Sequence variants of a nanobody against a Nudix hydrolase

The target is a Nudix hydrolase domain-containing protein from Actinomycetes.

Target sequence: MSGAAWEPDEETKRPRHKVTGDVHLLLRRGDRVLFGRRQNTGFEDGAWHLPSGHLEAGESVVAALIREAEEEIGVVVEPGDVGFSHVMHNSSAGGRVAFFFTVTEWEGEPVNREPEKCSALGWFAVDELPEHMIGYCEVAMQHVAEGKPFSVYGW

Starting nanobody, numbered sequentially along the chain: EVQLVESGGGVVQPGGSLRLSCAASGFTFSNNDMSWVRQAPGKGPEWVSSIRPNTGNTLYADSVKGRFTISRDNSKNTLYLQMNSLRPEDTALYYCAKEAGGWRYEGDYSSQGTLVTVSS

Structure prediction before any mutation:
């Protein structure tokens, strides 16, 4: 070996199927979890959903969760306070890997920082979740309650 | 591969009714949210209704609440939309969709849809 960094040629470098990474925040205060109510999105407006967003280039799923928490609800989360809860392999849009993280310690009070797309924030007990939730999140919350770390959805 | 095939569209007068069907294959139908989305000429897609797989709970856009009823038959892998009291504003190409995540419009839609025209 010449000691030079290996670099694939054209024939060894083939496209890989890519999936979207999503992160979802289970912000817990006692037995309650924070949701936002959708508006002006064009899909299931009026439904409750978890604060969430896409993984972006160059960041880990933990970094993405911390970024989304601050952007959407204005709370500051330390990396060591991000706890894993569930991963869902969702078939939609060519495939997505949806991460669900639980956070019980943070700085700041949640505020609605996306009022054009979110009409309200609300705390719901885990055993009295809102009736109109975004569907895949509703299923994921059931898995979290049952202590299941992984699921597939829509396959 | 996911396949969604709509039928039941047509031309009706205001106040009329139609029932749309969507035959689904290529995925586990009973495990998925299913939705109806419509697109009027010159407009973007508009969510109409959804039905949950587990609870059977139904959701409707305000513009159709009380007039449209979504249902599913998991034994036949079929989604339905009963449309009553149709208005000219309901004129659109109707698509069924397999699951649409969060605040995104992304999902698996049929390639063609079924046309509903409401005119006097």
């Amino acid at each position: 070996m010449s000691g030079a960094a290996w670099e694939p040629d054209e024939e060894t470098k083939r496209p890989r199927h890519k999936v979207t990474g999503d992160v979802h925040l289970l912000l817990r205060r006692g037995d309650r979890v924070l949701f936002g109510r959708r508006q002006n999105t064009g899909f299931e407006d009026g439904a409750w959903h978890l604060p969430s967003g896409h993984l972006e280039a160059g960041e880990s799923v933990v970094a993405a969760l911390i970024r989304e928490a601050e952007e959407e609800i204005g709370v500051v989360v330390e990396p060591g306070d991000v706890g894993f809860s569930h991963v869902m392999h969702n078939s939609s849009a060519g495939g997505r890997v949806a991460f669900f993280f639980t956070v019980t310690e943070w700085e700041g009070e949640p505020v609605n920082r996306e009022p054009e797309k979110c009409s309200a924030l609300g705390w719901f007990a885990v055993d009295e979740l809102p009736e109109h939730m975004i569907g895949y999140c509703e299923v994921a919350m059931q898995h979290v309650a049952e202590g299941k770390p992984f699921s597939v959805y829509g396959w | 591969e996911v396949q969604l095939v709509e039928s039941g569209g047509g031309v009706v007068q205001p106040g009329g009714s139609l029932r749309l069907s969507c035959a689904a294959s290529g995925f586990t139908f009973s495990n998925n949210d299913m939705s109806w989305v419509r697109q009027a000429p010159g407009k973007g897609p508009e969510w109409v209704s959804s039905i949950r797989p587990n609870t059977g709970n139904t959701l409707y856009a305000d513009s159709v609440k009380g007039r449209f009823t979504i249902s599913r038959d998991n034994s036949k892998n079929t989604l339905y939309l009963q449309m009553n009291s149709l208005r000219p504003e309901d004129t659109a190409l109707y698509y069924c969709a397999k699951e649409a995540g969060g605040w995104r419009y992304e999902g698996d839609y049929s390639s063609q849809g079924t046309l509903v025209t409401v005119s006097s």

Nothing here is measured in a lab: every structure is a prediction, and every effect is judged from the modelled interface.

1. In the starting binder, N32 rests against target G154, while Y105 lies on target G42 and F43 and hydrogen-bonds to the G42 backbone. What do the swaps N32L and Y105I do to binding? They are predicted to impair it severely, and the starting design stays. No reliable binding pose emerges. Isoleucine has neither the ring nor the hydroxyl of tyrosine, a plausible cost, but either swap could be responsible.

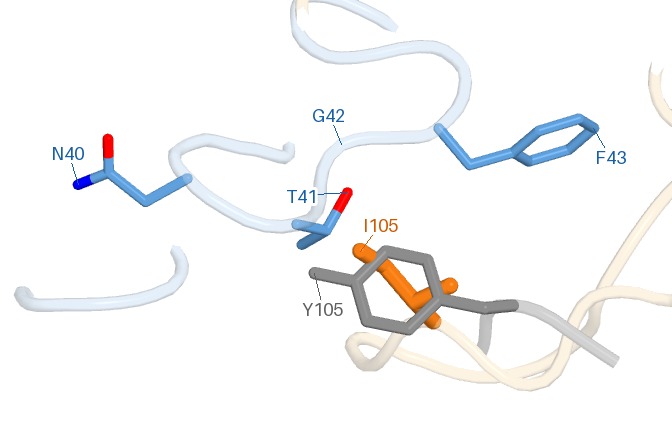
Y105I is shown with the old side chain in gray, the new one in orange, and target N40, T41, G42 and F43 in blue. These views use one predicted model apiece and draw its polar contacts as dashes; only those that persist from model to model count as bonds in the text.

2. Binder F27 only grazes target G154 and W155, and binder S50 hydrogen-bonds to target E44. Could F27A with S50G weaken the interaction? Yes, it likely weakens it greatly, and both swaps are dropped. The binder can no longer be placed with confidence. Glycine has no hydroxyl to offer the target's carboxylate, and losing the phenylalanine may also unsettle the binder's first loop.

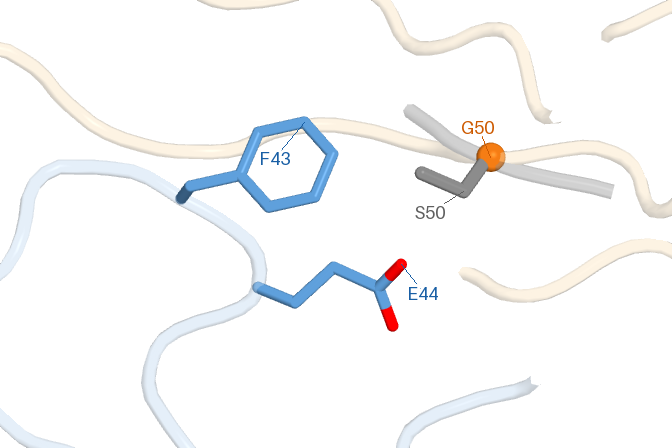
S50G is shown beside target F43 and E44.

3. Binder A100 lightly brushes target F43, and the backbone of binder G102 hydrogen-bonds to target R38. Is it true that the variant with A100P and G102L binds less tightly than the best design so far? No, predicted binding is roughly equal, so the starting design remains. P100 settles against target F43, and binder N31 and N32 gain hydrogen bonds to the target's W155 backbone and S91, respectively. However, L102 finds no lasting partner, and binder K98 loses its bond to target G154. The gains and losses may simply cancel.

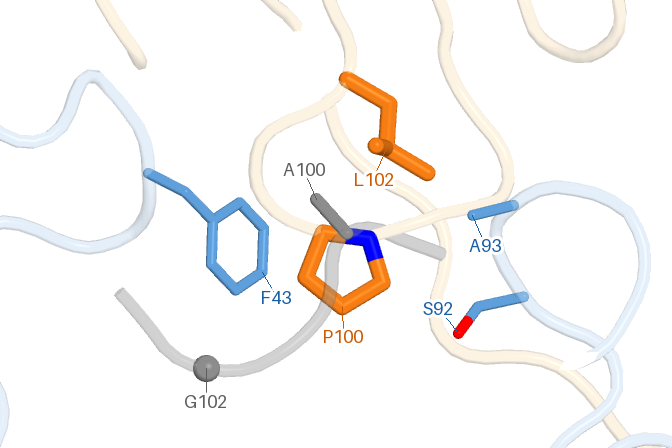
A100P and G102L are shown near target F43, S92 and A93, with the old binder laid onto the new pose.

4. Binder N31 makes only marginal contact with target Y153. Can N31L be regarded as beneficial for engaging the target? No, it is predicted to be highly detrimental and is not kept. The complex has no dependable arrangement, which so faint an original contact does not explain. Perhaps this spot near the end of the target chain needs a side chain that can hydrogen-bond.

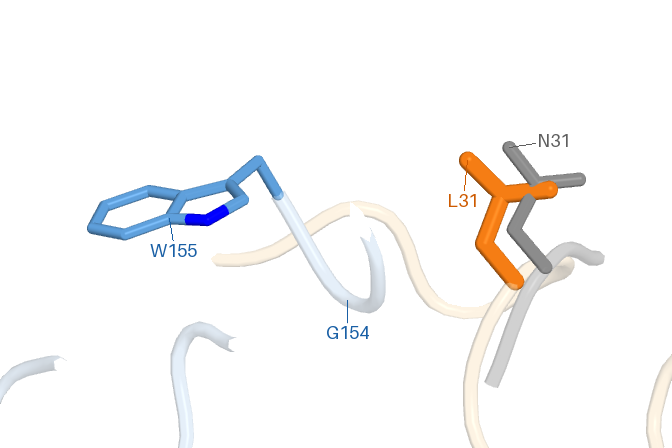
N31L is shown beside target G154 and W155.

5. Binder G101 just reaches target R96 and Y136, and binder W103 skims target R38, T41, H49 and S52. What effect do G101P and W103F have on binding? They are expected to impair it, and neither is carried forward. The pose becomes uncertain. Proline restricts a backbone that glycine leaves flexible, and phenylalanine lacks the size and hydrogen-bond donor of tryptophan, so either might disturb the fit of this loop.

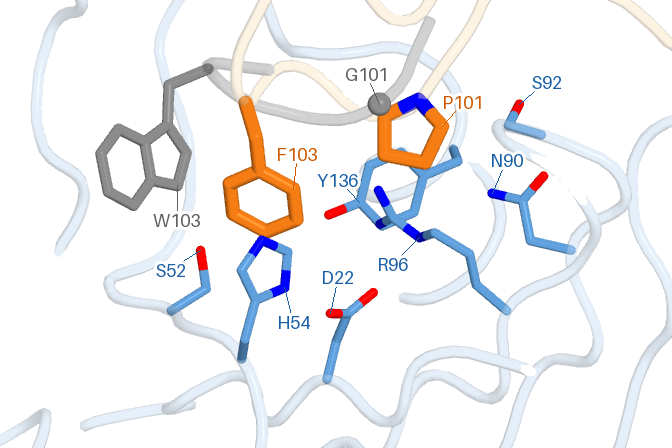
G101P and W103F are shown among target residues including H54, S92, R96 and Y136.

6. Binder L59 sits against target H132. Could L59S loosen the binder's hold? Yes, the predicted interaction is far weaker, so leucine stays. No convincing pose is found with serine. Its short, polar side chain probably cannot cover the histidine ring as leucine does, and because this swap comes alone, the loss can be assigned to position 59.

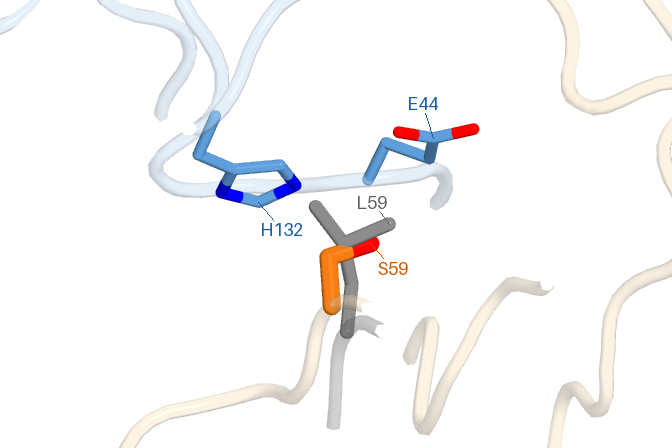
L59S is shown with target E44 and H132.

7. Binder N57 has only a glancing contact with target E131. True or false: does the N57K variant bind less tightly than the best design so far? False; it is predicted to bind more tightly and becomes the best design so far. K57 hydrogen-bonds to the backbone of target E131 and forms a salt bridge with target E138. Lysine's length and positive charge appear to suit this acidic patch. Among the changes elsewhere, binder N31 bonds to the target's W155 backbone and binder W47 meets target H132, while binder K98 loses its bond to target G154.

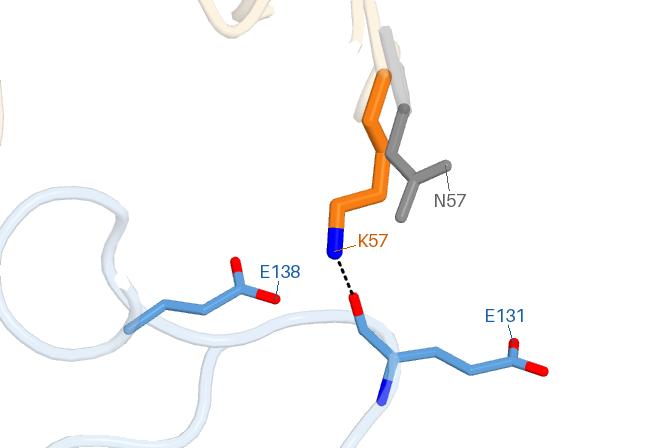
N57K is shown with target E131 and E138.

8. Binder S35 now lies against target F43, and the backbone of binder G102 still bonds to target R38. Can S35G with G102L be counted as helpful? Yes, the pair is computed to benefit binding, and both swaps are carried forward. L102 keeps the backbone bond and adds contact with target D22, G53 and H54. Meanwhile G35 hardly reaches target F43, and binder R104 leaves target H54. The surface covered by leucine may account for the gain, but G102L brings no net benefit alongside A100P in variant 3, so its surroundings or S35G may matter as much.

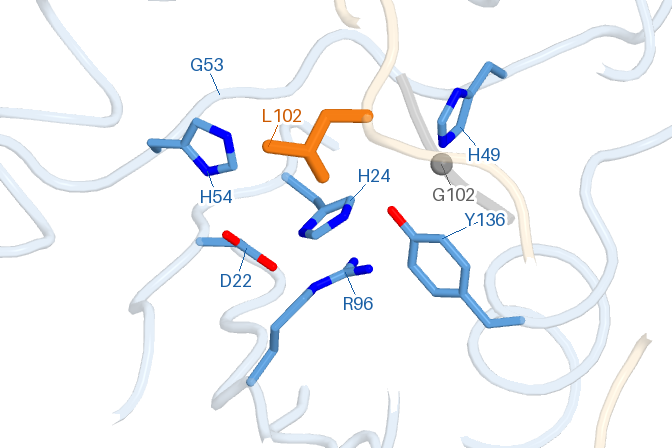
G102L is shown among target residues including D22, G53 and H54.

9. Binder L59 contacts target H132, while binder R104 forms salt bridges with target E68, E72 and E114 and leans on target K117. What happens to binding with L59Q and R104F? It is predicted to suffer badly, and the pair is set aside. Q59 still meets target H132, but F104 only brushes target R38 and T41. Binder D33 also ends up near the like charge of target E44, although binder R52 gains a salt bridge to target E138. Removing a positive charge from a cluster of glutamates is a likely cost, and the more polar residue at 59 may add to it.

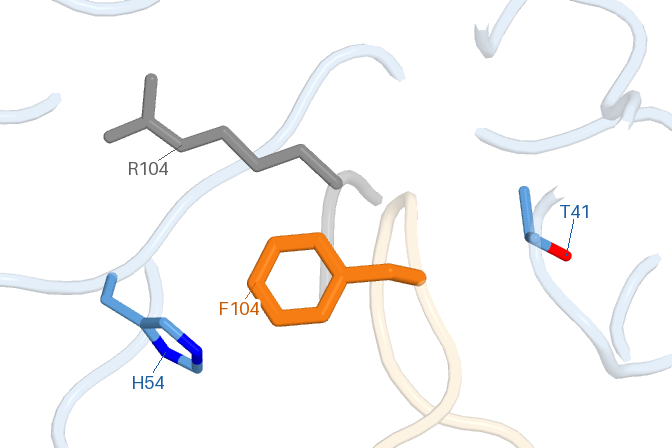
R104F is shown near target T41 and H54, with the old binder laid onto the new pose.

10. Binder K98 now only skirts target S91 and S92, and binder Y109 is in faint contact with target F43. Could K98D with Y109W weaken the interaction? Unlikely; the pair is predicted to strengthen it, and this variant becomes the best design so far. Neither new residue does much directly: D98 grazes target F43, and W109 has no consistent partner. The pose shifts, however, bringing binder E99 onto target Y136, binder A100 from target F43 to A93, and binder L102 onto target F43. The benefit is probably indirect and cannot be assigned to either swap alone.

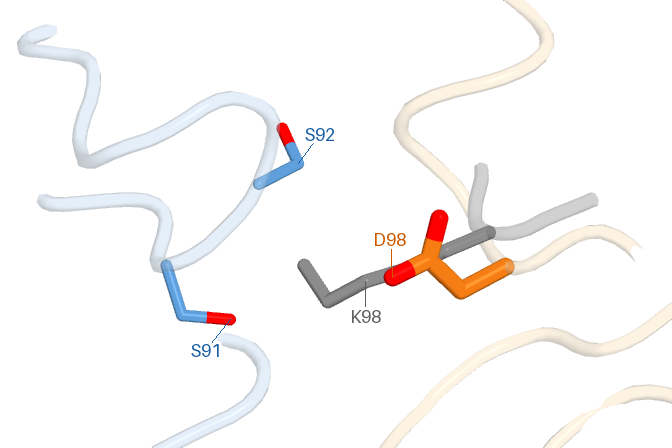
K98D is shown beside target S91 and S92.

11. Binder N32 hydrogen-bonds to the backbone of target G154, and binder K57 lies along target E131 and bonds to its backbone. Is it true that the variant with N32F and K57Y binds less tightly than the best design so far? Yes, its modelled binding is much weaker, and both swaps are discarded. It has no trustworthy pose. Each swap puts a bulky ring where a polar side chain meets the target's backbone, so either could spoil the fit.

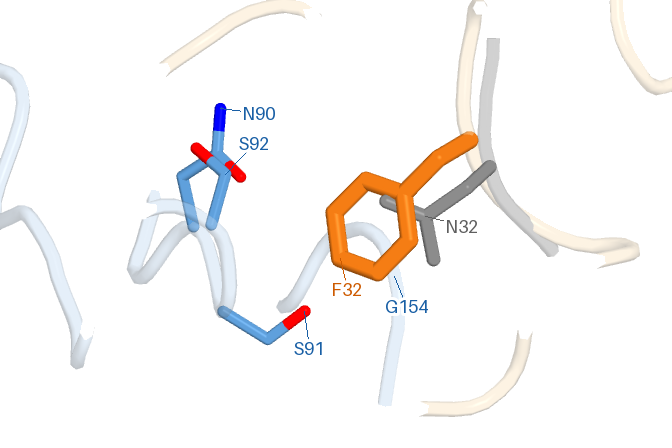
N32F is shown with target N90, S91, S92 and G154.

12. In the current pose, binder G101 scarcely reaches target F43. Can G101M be regarded as good for engaging the target? Yes, it is predicted to be beneficial and joins the best design so far. M101 nestles against target F43, while binder A97 gives up its contact with that ring. Methionine is flexible and nonpolar, so it probably fits around an aromatic surface that glycine has no side chain to cover.

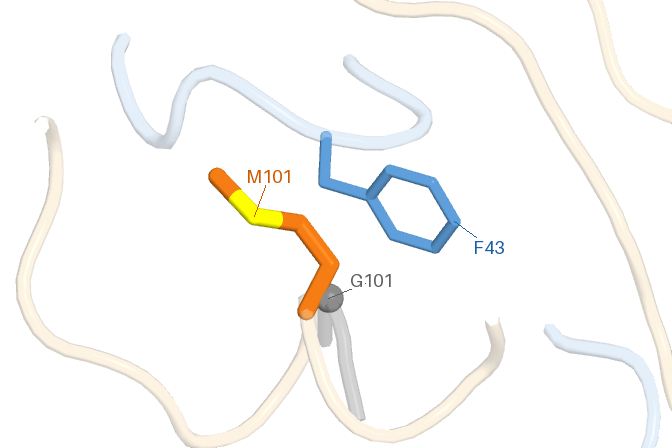
G101M is shown next to target F43.

13. Binder K57 bonds to the backbone of target E131 and pairs with the charge of target E138. What does K57Y alone do to binding? It is predicted to impair it sharply, and lysine is retained. The binder's placement becomes unreliable, probably because a rigid, neutral tyrosine cannot replace the salt bridge. This swap may therefore be enough to explain variant 11, which leaves the effect of N32F unknown.

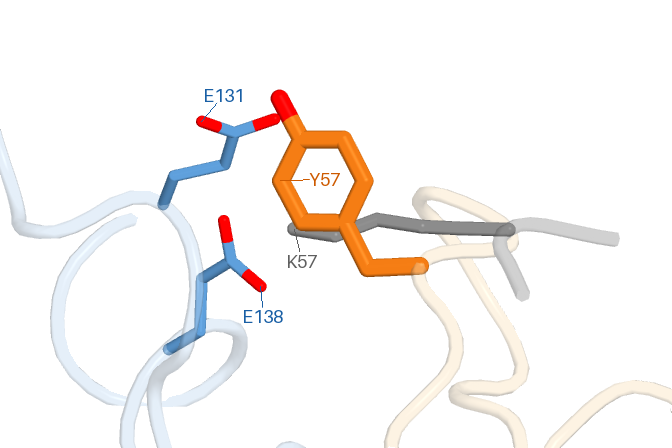
K57Y is shown with target E131 and E138.

14. Binder D33 hydrogen-bonds to target Y153, while binder E99 bonds to target N90 and rests on target S92 and Y136. Could D33W with E99D weaken the interaction? Yes, it is expected to weaken it greatly, so neither swap is kept. No well-defined complex results. Tryptophan may be too large for the aspartate's place, and the shorter acid at 99 may fall short of its partner, but the two effects cannot be separated.

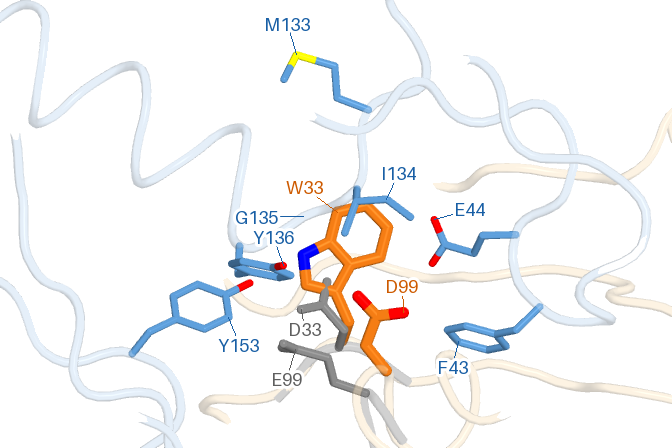
D33W and E99D are shown near target residues including G135, Y136 and Y153, with the variant laid onto the earlier design's pose.

15. Binder N31 lies against target G154 and W155 and bonds to the W155 backbone, while binder N32 bonds to the G154 backbone. True or false: does the variant with N31V and N32D bind less tightly than the best design so far? True; it is predicted to bind far less tightly and is dropped. V31 keeps the packing without the hydrogen bond, and D32 has no stable contact. Binder K57 also loses its salt bridge to target E138, and binder W103 leaves target A93. Together with N31L, this suggests that nonpolar contact is a poor substitute for hydrogen bonds to the target's tail.

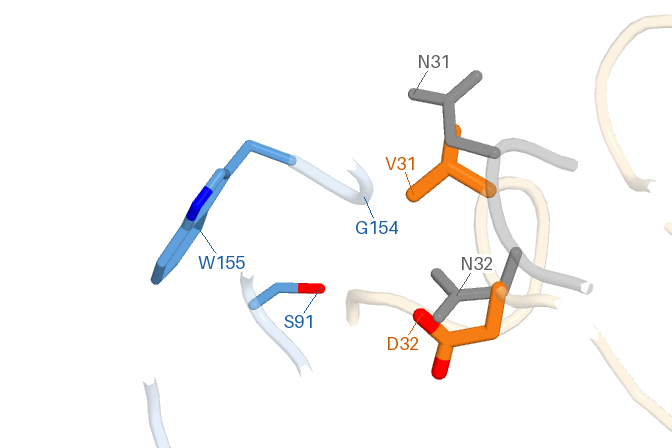
N31V and N32D are shown with target S91, G154 and W155.

16. Binder K57 holds both the backbone of target E131 and the carboxylate of target E138. Can K57N, a return to the starting residue, be considered beneficial? No, it is computed to be very detrimental to binding, and K57 stays. The pose is no longer dependable. Asparagine is polar but short and uncharged, which supports the inference that this position needs reach and a positive charge.

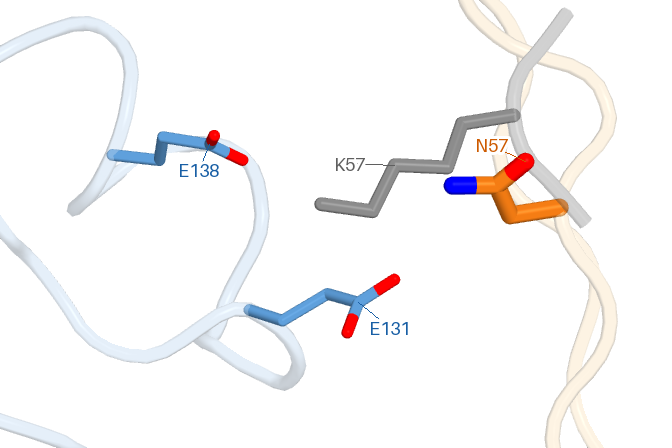
K57N is shown with target E131 and E138.

The best design overall is variant 12, which carries S35G, N57K, K98D, G101M, G102L and Y109W. Its interface is modelled with confidence, and its predicted binding is far better than that of the starting design.

Final sequence: EVQLVESGGGVVQPGGSLRLSCAASGFTFSNNDMGWVRQAPGKGPEWVSSIRPNTGKTLYADSVKGRFTISRDNSKNTLYLQMNSLRPEDTALYYCADEAMLWRYEGDWSSQGTLVTVSS

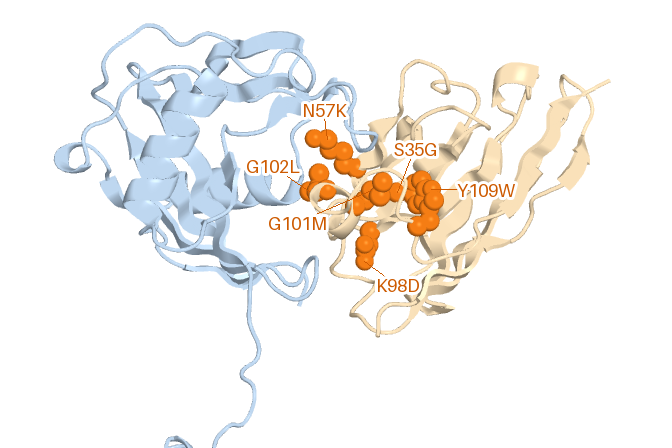
The whole final complex is shown with the target in pale blue, the binder in pale orange, and the side chains that differ from the start as orange spheres.

Against this target, the predictions most clearly favor a long, positive side chain at binder position 57, facing target E131 and E138. They also favor leucine at 59 against target H132 and methionine at 101 against target F43, a ring that binder V37, W47 and L102 contact as well. At the target's tail, they favor asparagine at 31, and possibly at 32, for hydrogen bonds to the backbone.

Other binder residues support the final model without being tested singly. S50 and R52 offer a hydroxyl and a positive charge to target E44, D33 and E99 bond to target Y153 and N90, respectively, and W103 spreads across target H54, A93, R96 and Y136.

The predictions argue against tyrosine or asparagine at binder position 57, serine at 59 and a nonpolar residue at 31. With less certainty, because the swaps come in pairs, they also disfavor bulky rings at 32 and 33, proline at 101, and the loss of binder S50, R104 or Y105.